The target was an MqsR family toxin, the toxin half of a type II toxin-antitoxin system, from Bacillaceae; the sequence used may be only one domain of it. The site posed a mixed chemical problem. A helix offered lysines (K37, K42) beside small or greasy residues (A38, L40, T41), a neighbouring strand and loop offered I29, F30 and the polar N32, and a second loop carried L46, P47 and S48. A binder therefore had to cover greasy surface, answer positive charge and satisfy exposed polar groups, all within a few residues of one another.

Target sequence: MNVASRQQINSILLKIKESIQHERGKNFIFKNRDKNKATLTKLGWLPSHVKQEILTLTYKNYSKGPEQNKSSSGNSKGSVWTFGKKIEGLDIYIKLHVIPFGVTQCVCISFHEEDEEEEKLTFPYADEN

The binder was a 68-residue miniprotein. All structures and all effects on binding described here were computed; none was measured.

Starting design: MKAELLEKKKIKGYIVESSRLGRRVHVSVYPEEEYKDDVMVEPKYMFWVPASKNWKEDVKKKALRLIQ

Predicted structure:
């Protein structure tokens, strides 16, 4: 899997953050999946806290992408990007489907503790200054 | 520790969703018209009760007080 450049990552992060900030996040969809819900319950977080956390991502949180969205029920356009962040001692797996055509739409597929069902997170840029 | 969905029921036009995490039953209350199964929406009320044998009644009592 090819590692995206810092410039590509920063560009996609800008679009993700725009989807959260534009019209109070109407173009940002947070999937109601069991793992996501369990993690929010464990953290004591509201969905709005997740949006605020995503606004803090940098290229150092990048793990993988761009990838094709393989969901048969999802939009096949755009790209899937995986990030990671340690939050309150938990290693949080973050997967975002970004559709940047026209008004950017972003679907947060995953915001949950890393587990063995996903590939282990790696961070190509974590040690850069 | 893993959160477990215990119950999702309708009370007076609200969806009351209860999940156990450890020694607490965490509850989120949504207006029915705002609730969606596939997308996380902001709950109108959140609280918890002890995970005792009486948790269902404790949840109902507190949810009704908040709704009214």
């Amino acid at each position: 899997m090819n590692v995206a450049s810092r410039q590509q990552i920063n560009s996609i992060l800008l679009k993700i953050k725009e989807s959260i900030q534009h019209e109070r996040g109407k173009n940002f969809i947070f999937k109601n999946r069991d793992k996501n819900k369990a993690t929010l319950t464990k953290l004591g977080w509201l969905p709005s806290h997740v949006k605020q956390e995503i606004l803090t991502l940098t290229y150092k949180n990048y793990s993988k992408g761009p990838e094709q969205n393989k969901s048969s029920s999802g939009n096949s356009k755009g790209s899937v990007w995986t990030f990671g962040k340690k939050i309150e001692g938990l290693d949080i797996y973050i997967k975002l489907h970004v559709i940047p055509f026209g008004v950017t739409q972003c679907v947060c597929i995953s915001f949950h503790e890393e587990d063995e069902e996903e590939e282990k997170l790696t961070f190509p840029y974590a040690d850069e200054n | 520790m893993k959160a477990e969905l215990l119950e999702k029921k309708k009370i007076k036009g609200y969806i009351v969703e209860s999940s156990r995490l450890g020694r607490r039953v965490h509850v989120s209350v949504y207006p029915e018209e705002e609730y969606k199964d596939d997308v996380m929406v902001e709950p109108k009320y959140m609280f918890w009760v002890p995970a005792s044998k009486n948790w269902k009644e404790d949840v109902k009592k507190k949810a009704l007080r908040l709704i009214q």

In its modelled complex, binder loop residues 37 to 43 ran along target residues 29 to 32 and reached L46 and S48, while the binder's strands lay against the target helix. Each round below changed the best design so far, called the template.

The first round made the swap M40E. M40 sat in the binder's long loop, where its side chain packed on target F30, N32, N36, K37 and L40 and its backbone paired with that of F30. The swap was predicted to be highly damaging, and the template stayed. The model gave no reliable placement for E40; a likely reason is that a charged carboxylate suits greasy F30 and L40 poorly.

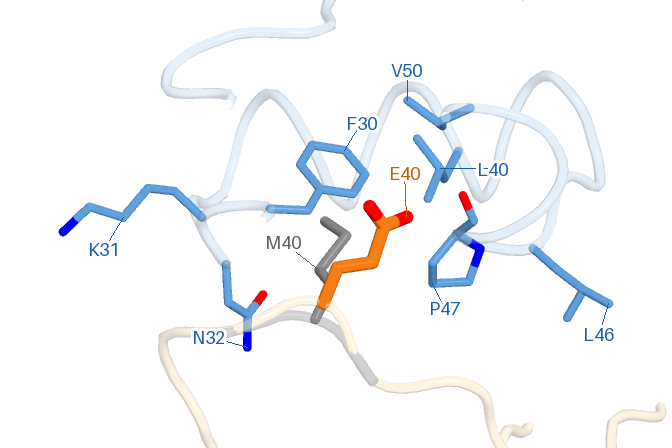
M40E laid onto the earlier pose, old side chain gray and new one orange, with target residues including F30, N32 and L40 in blue. Throughout, dashed lines are the polar contacts of just the one model drawn; the text follows the consensus of the predictions, so the two can differ.

The next round tried W48F, on the binder's last strand. W48 had no steady contact with the target. The variant was nonetheless a poorer predicted binder and was not kept. F48 could not be placed with confidence either, so the contacts leave this result unexplained.

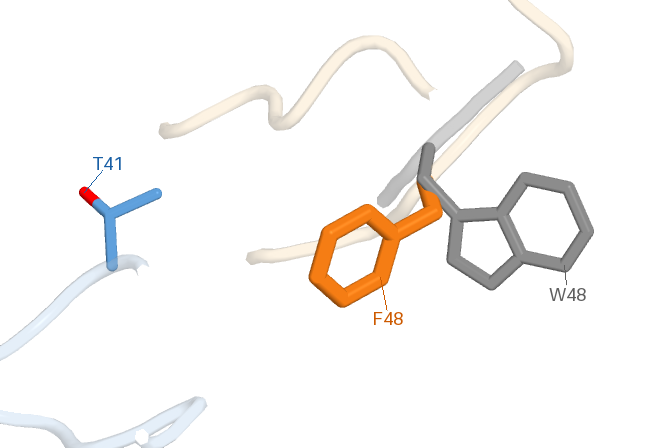
W48F, with target residue T41.

The third round swapped E42Y. E42, in the binder's loop, packed on target L46, and its side chain hydrogen-bonded both the backbone and the side chain of S48. The change was predicted to diminish binding severely, so the template stood. No dependable contacts emerged for Y42; the loss probably reflects the missing carboxylate, since tyrosine is bulkier and uncharged.

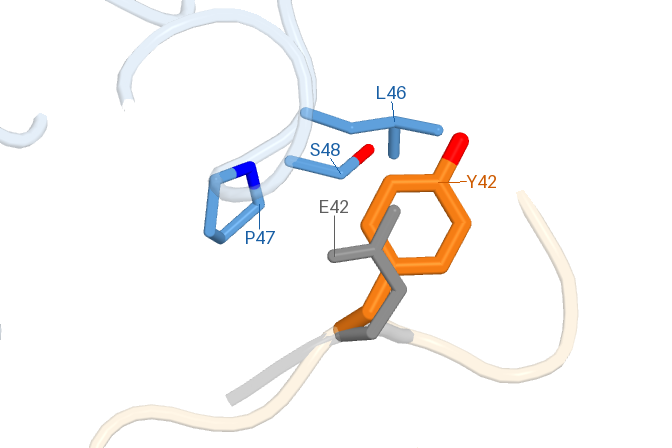
E42Y laid onto the earlier pose, with target residues L46, P47 and S48.

Two swaps came together next, A3K and M40L. A3 packed on target A38 and T41; M40 had the contacts already described. The pair was inferior by the score, and neither swap was carried forward. Neither new side chain had a trustworthy position. Lysine brings length and positive charge to a helix already rich in lysine, which may have hurt, but the round cannot separate the two changes.

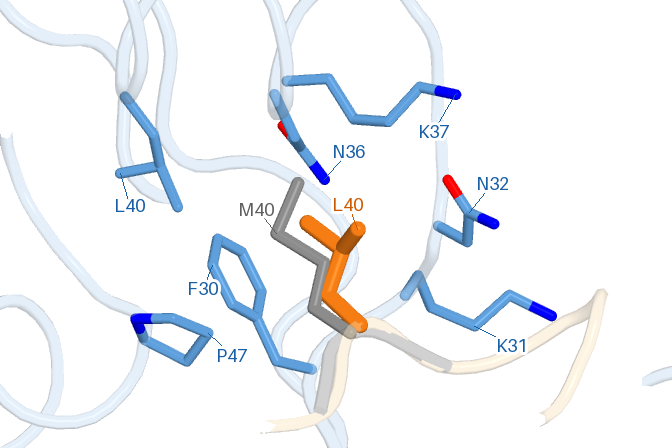
M40L, with target residues including F30, N36, K37 and L40.

Another pair followed: L21Q and M40V. L21, on the binder's second strand, packed on target T41 and K42, while M40 again covered F30 and its neighbours. Together they made a poorer predicted binder, and the template was retained. The model settled on no firm contacts for Q21 or V40. Valine is shorter than methionine and glutamine more polar than leucine, so either could have cost packing.

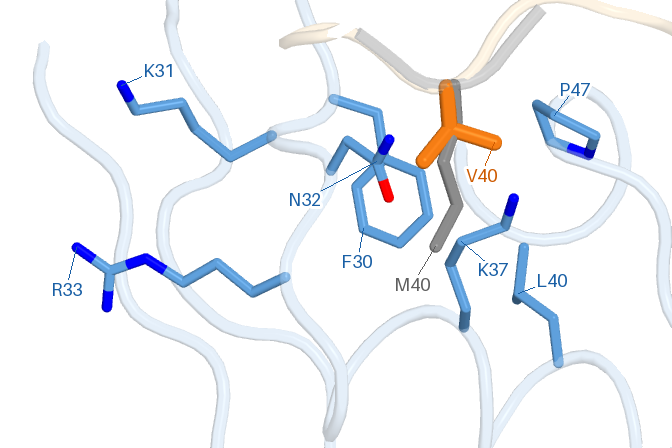
M40V, with target residues including F30, N32, K37 and L40.

The sixth round combined L5F and M46R. L5, on the first strand, had no steady target contact; M46, on the fourth, packed on target L46. This pair was predicted to boost binding by a wide margin and became the new template. R46 still packed on L46 and its side chain now also hydrogen-bonded the backbone of G44, whereas F5 only grazed K37, and L21 lost its packing on K42. The added hydrogen bond may explain part of the gain, though the swaps were never tested apart.

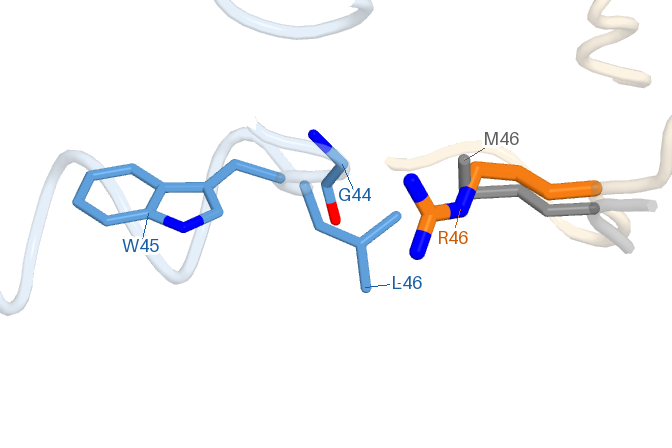
M46R, with target residues G44, W45 and L46.

E42R came next. In the new template E42 packed on target P47 and S48 and kept both hydrogen bonds to S48. By the score the variant was far inferior, and it was dropped. R42 packed on L46 instead, with neither bond to S48 remaining, and L21 no longer packed on T41. Reversing the charge probably cost the polar contact that the acid had supplied.

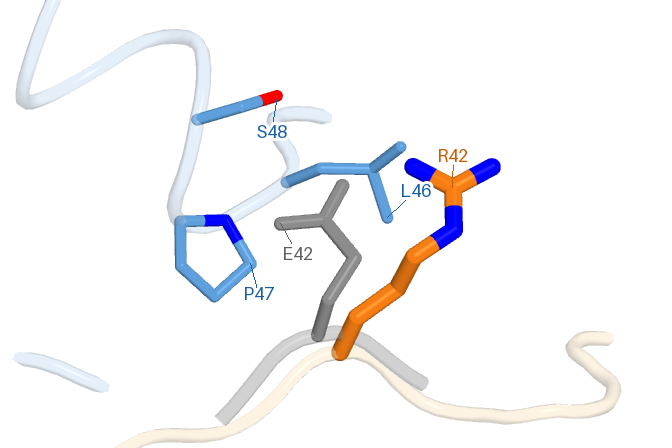
E42R, with target residues L46, P47 and S48.

The following round paired V41I with E42L. V41 made only slight contact with target P47; E42 held S48 as before. The double variant was a much poorer predicted binder, and the template was unchanged. Neither residue could be positioned confidently. Leucine cannot form the side-chain hydrogen bonds that glutamate made, a plausible cause, although V41I may have contributed.

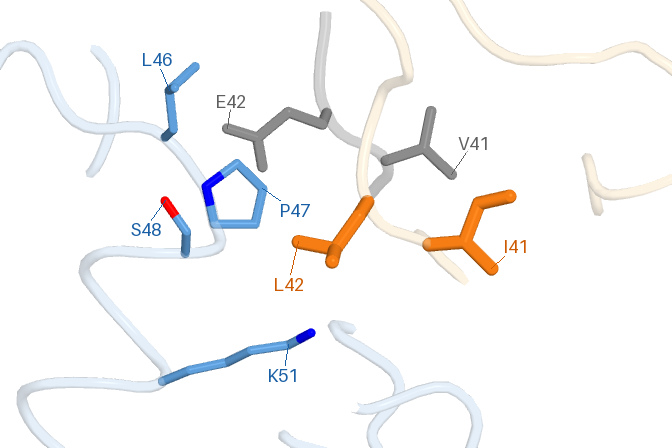
V41I and E42L, with target residues L46, P47, S48 and K51.

In the ninth round the swaps were M1E and W48Q. M1 hydrogen-bonded target K42 through its backbone, and W48 still had no steady contact. The pair was predicted to be advantageous, and both swaps entered the template. E1 kept the same backbone bond, Q48 touched nothing steadily, and L21 packed on K42 again. An acid near a lysine could help through charge, but no new contact by E1 showed this, and the gain cannot be assigned to either swap.

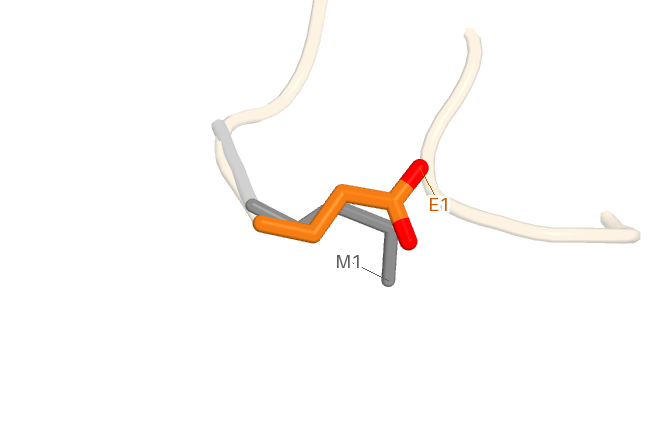
M1E, where no target residue lay close enough to be drawn.

E42I was then tried alone. E42 still packed on target P47 and S48 and hydrogen-bonded S48 twice. Predicted binding fell steeply, and the swap was discarded. I42 had no well-defined pose. As a greasy side chain, isoleucine offers no hydrogen bond to S48, which is the likeliest reason.

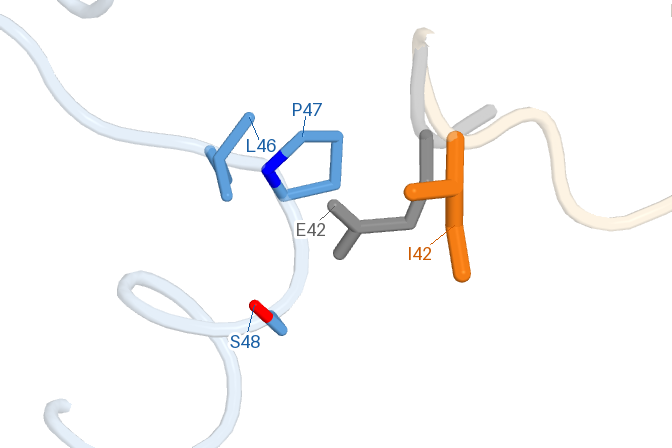
E42I laid onto the earlier pose, with target residues L46, P47 and S48.

The next pair, E17M and H26E, lay on the second and third strands. E17 formed a salt bridge with target K37, and H26 packed on T41. The combination was predicted to be strongly damaging and went no further. Contacts for both new residues were uncertain. Loss of the negative charge facing K37 may well have mattered, but H26E changed at the same time.

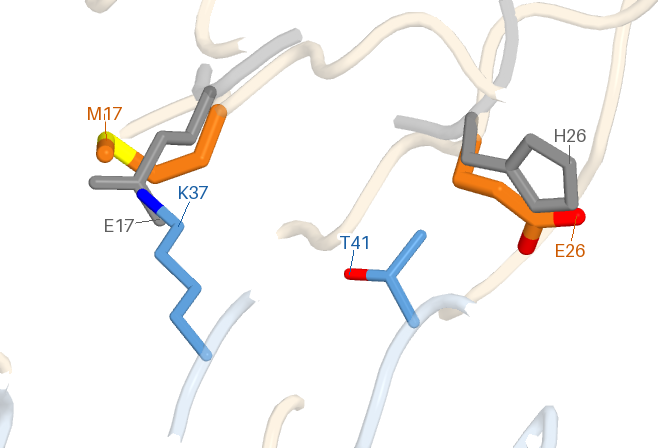
E17M and H26E, with target residues K37 and T41.

L21F and V39A were tried together. L21 packed on target K42, and V39, in the loop, packed on I29. The pair was predicted to be tolerated, scoring about level with the template, which was kept. F21 still packed on K42, while A39 made only light contact with I29 to N32. Elsewhere E42 gained packing on L46, and R46 a hydrogen bond to the backbone of W45; these gains may have offset the thinner packing at 39.

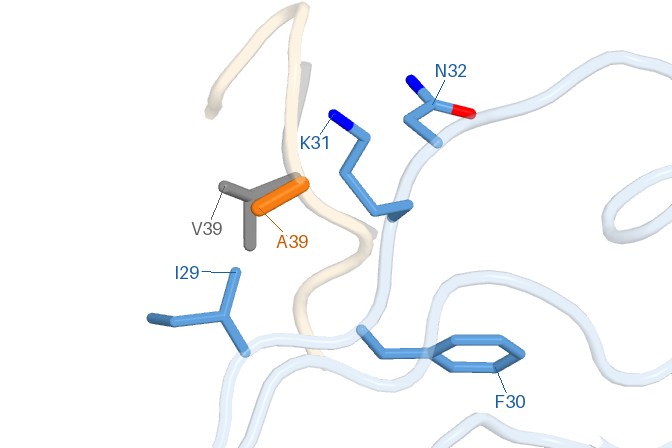
V39A, with target residues I29, F30, K31 and N32.

A single swap followed on the second strand, S19I. S19 had no steady contact with the target. The variant was a better predicted binder and became the template. I19 packed on target K37, and F5 now packed on D34, K37 and A38, while A3 lost its contact with T41. The larger, greasier side chain probably helped by covering the non-polar part of the lysine.

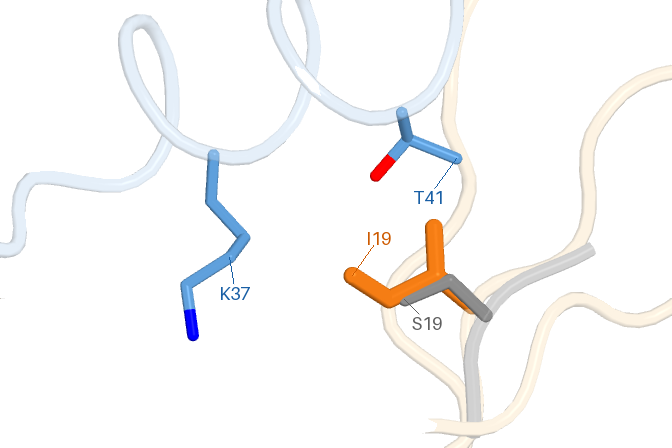
S19I, with target residues K37 and T41.

Next came L21P with V41A. L21 packed on target T41 and K42, and V41 lightly touched P47. The pair was predicted to diminish binding greatly, and the template stayed in place. Both new residues kept their predecessors' contacts and I19 gained T41, but E1 lost its backbone bond to K42. Proline fits poorly within a strand, so a disturbed binder fold is a reasonable suspicion that the contacts alone cannot confirm.

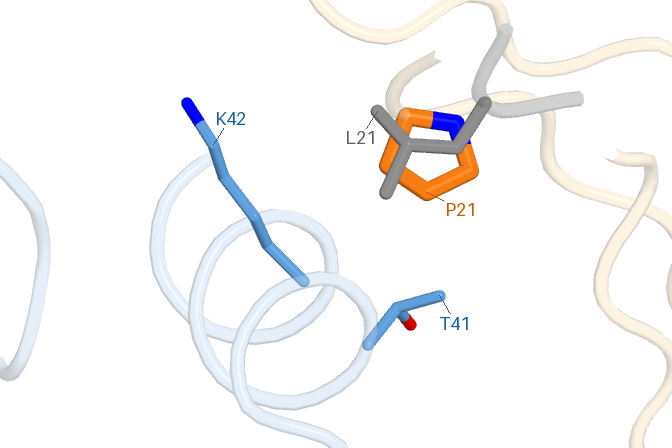
L21P, with target residues T41 and K42.

The fifteenth round joined L21H and D37W. L21 again packed on target T41 and K42; D37, in the loop, hydrogen-bonded N32 through its backbone. The result was far inferior by the score, and neither swap was adopted. No secure placement was found for H21 or W37. Histidine is more polar than leucine and tryptophan far bulkier than aspartate, so either might have disturbed the fit.

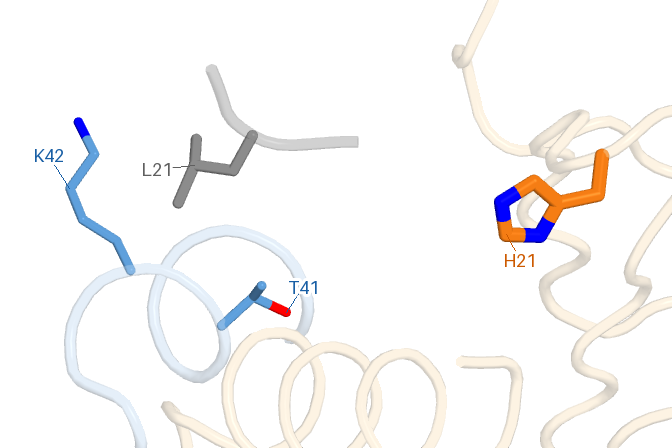
L21H laid onto the earlier pose, with target residues T41 and K42.

The last round set M40S beside E42H. M40 now packed on target P47 as well as F30, N32, N36, K37 and L40, and E42 packed on L46 and P47 while holding S48. The pair was predicted to be severely damaging and was rejected. Neither S40 nor H42 settled into a credible pose. Serine is too small to replace methionine's packing, and histidine lacks the carboxylate, so both losses may have counted.

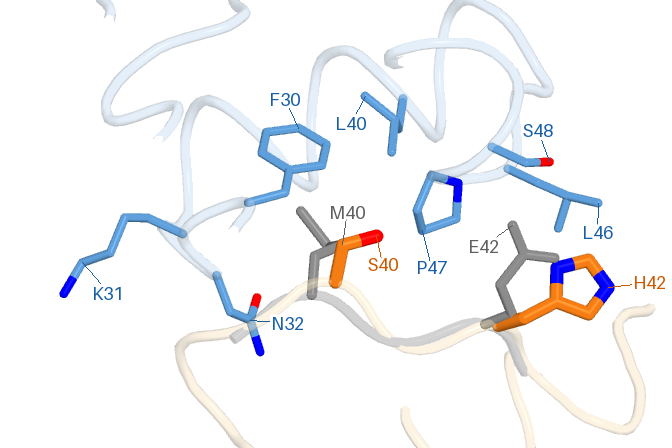
M40S and E42H laid onto the earlier pose, with target residues including F30, L40, L46 and S48.

The best design was thus the template left by S19I, which also carried L5F, M46R, M1E and W48Q. It was a far better predicted binder than the starting design, with a confidently modelled interface.

Final design: EKAEFLEKKKIKGYIVESIRLGRRVHVSVYPEEEYKDDVMVEPKYRFQVPASKNWKEDVKKKALRLIQ

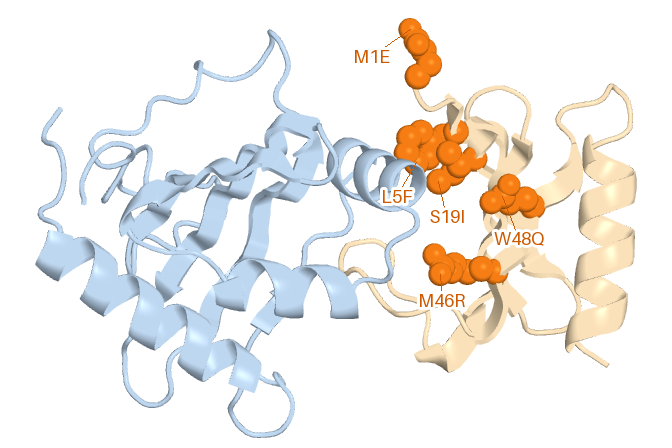
The whole final complex, target pale blue and binder pale orange, with the side chains that differ from the start as orange spheres.

For this target, the predictions favor a binder built around two loop positions. Position 42 wants an acid that can hydrogen-bond S48: tyrosine, arginine and isoleucine each failed badly alone, and leucine and histidine failed in pairs. Position 40 wants methionine, a long, flexible, greasy side chain over F30, L40 and their neighbours; glutamate was strongly disfavored alone, while leucine, valine and serine lost only in company.

Against the helix, the predictions favor a greasy residue at 19 to pack on K37, the one gain isolated to a single swap. Keeping E17 opposite K37 and H26 on T41 looks prudent, though they were changed only together. Position 21 seems to suit a greasy side chain: phenylalanine was tolerated alongside V39A, whereas glutamine, proline and histidine appeared only in losing pairs. Phenylalanine at 5 and arginine at 46 arrived together, so their shares of the gain remain unknown, as do those of E1 and Q48. Phenylalanine at 48 was disfavored for no visible reason. What the predictions most clearly advise against is replacing the acid at 42 or placing a charge at 40.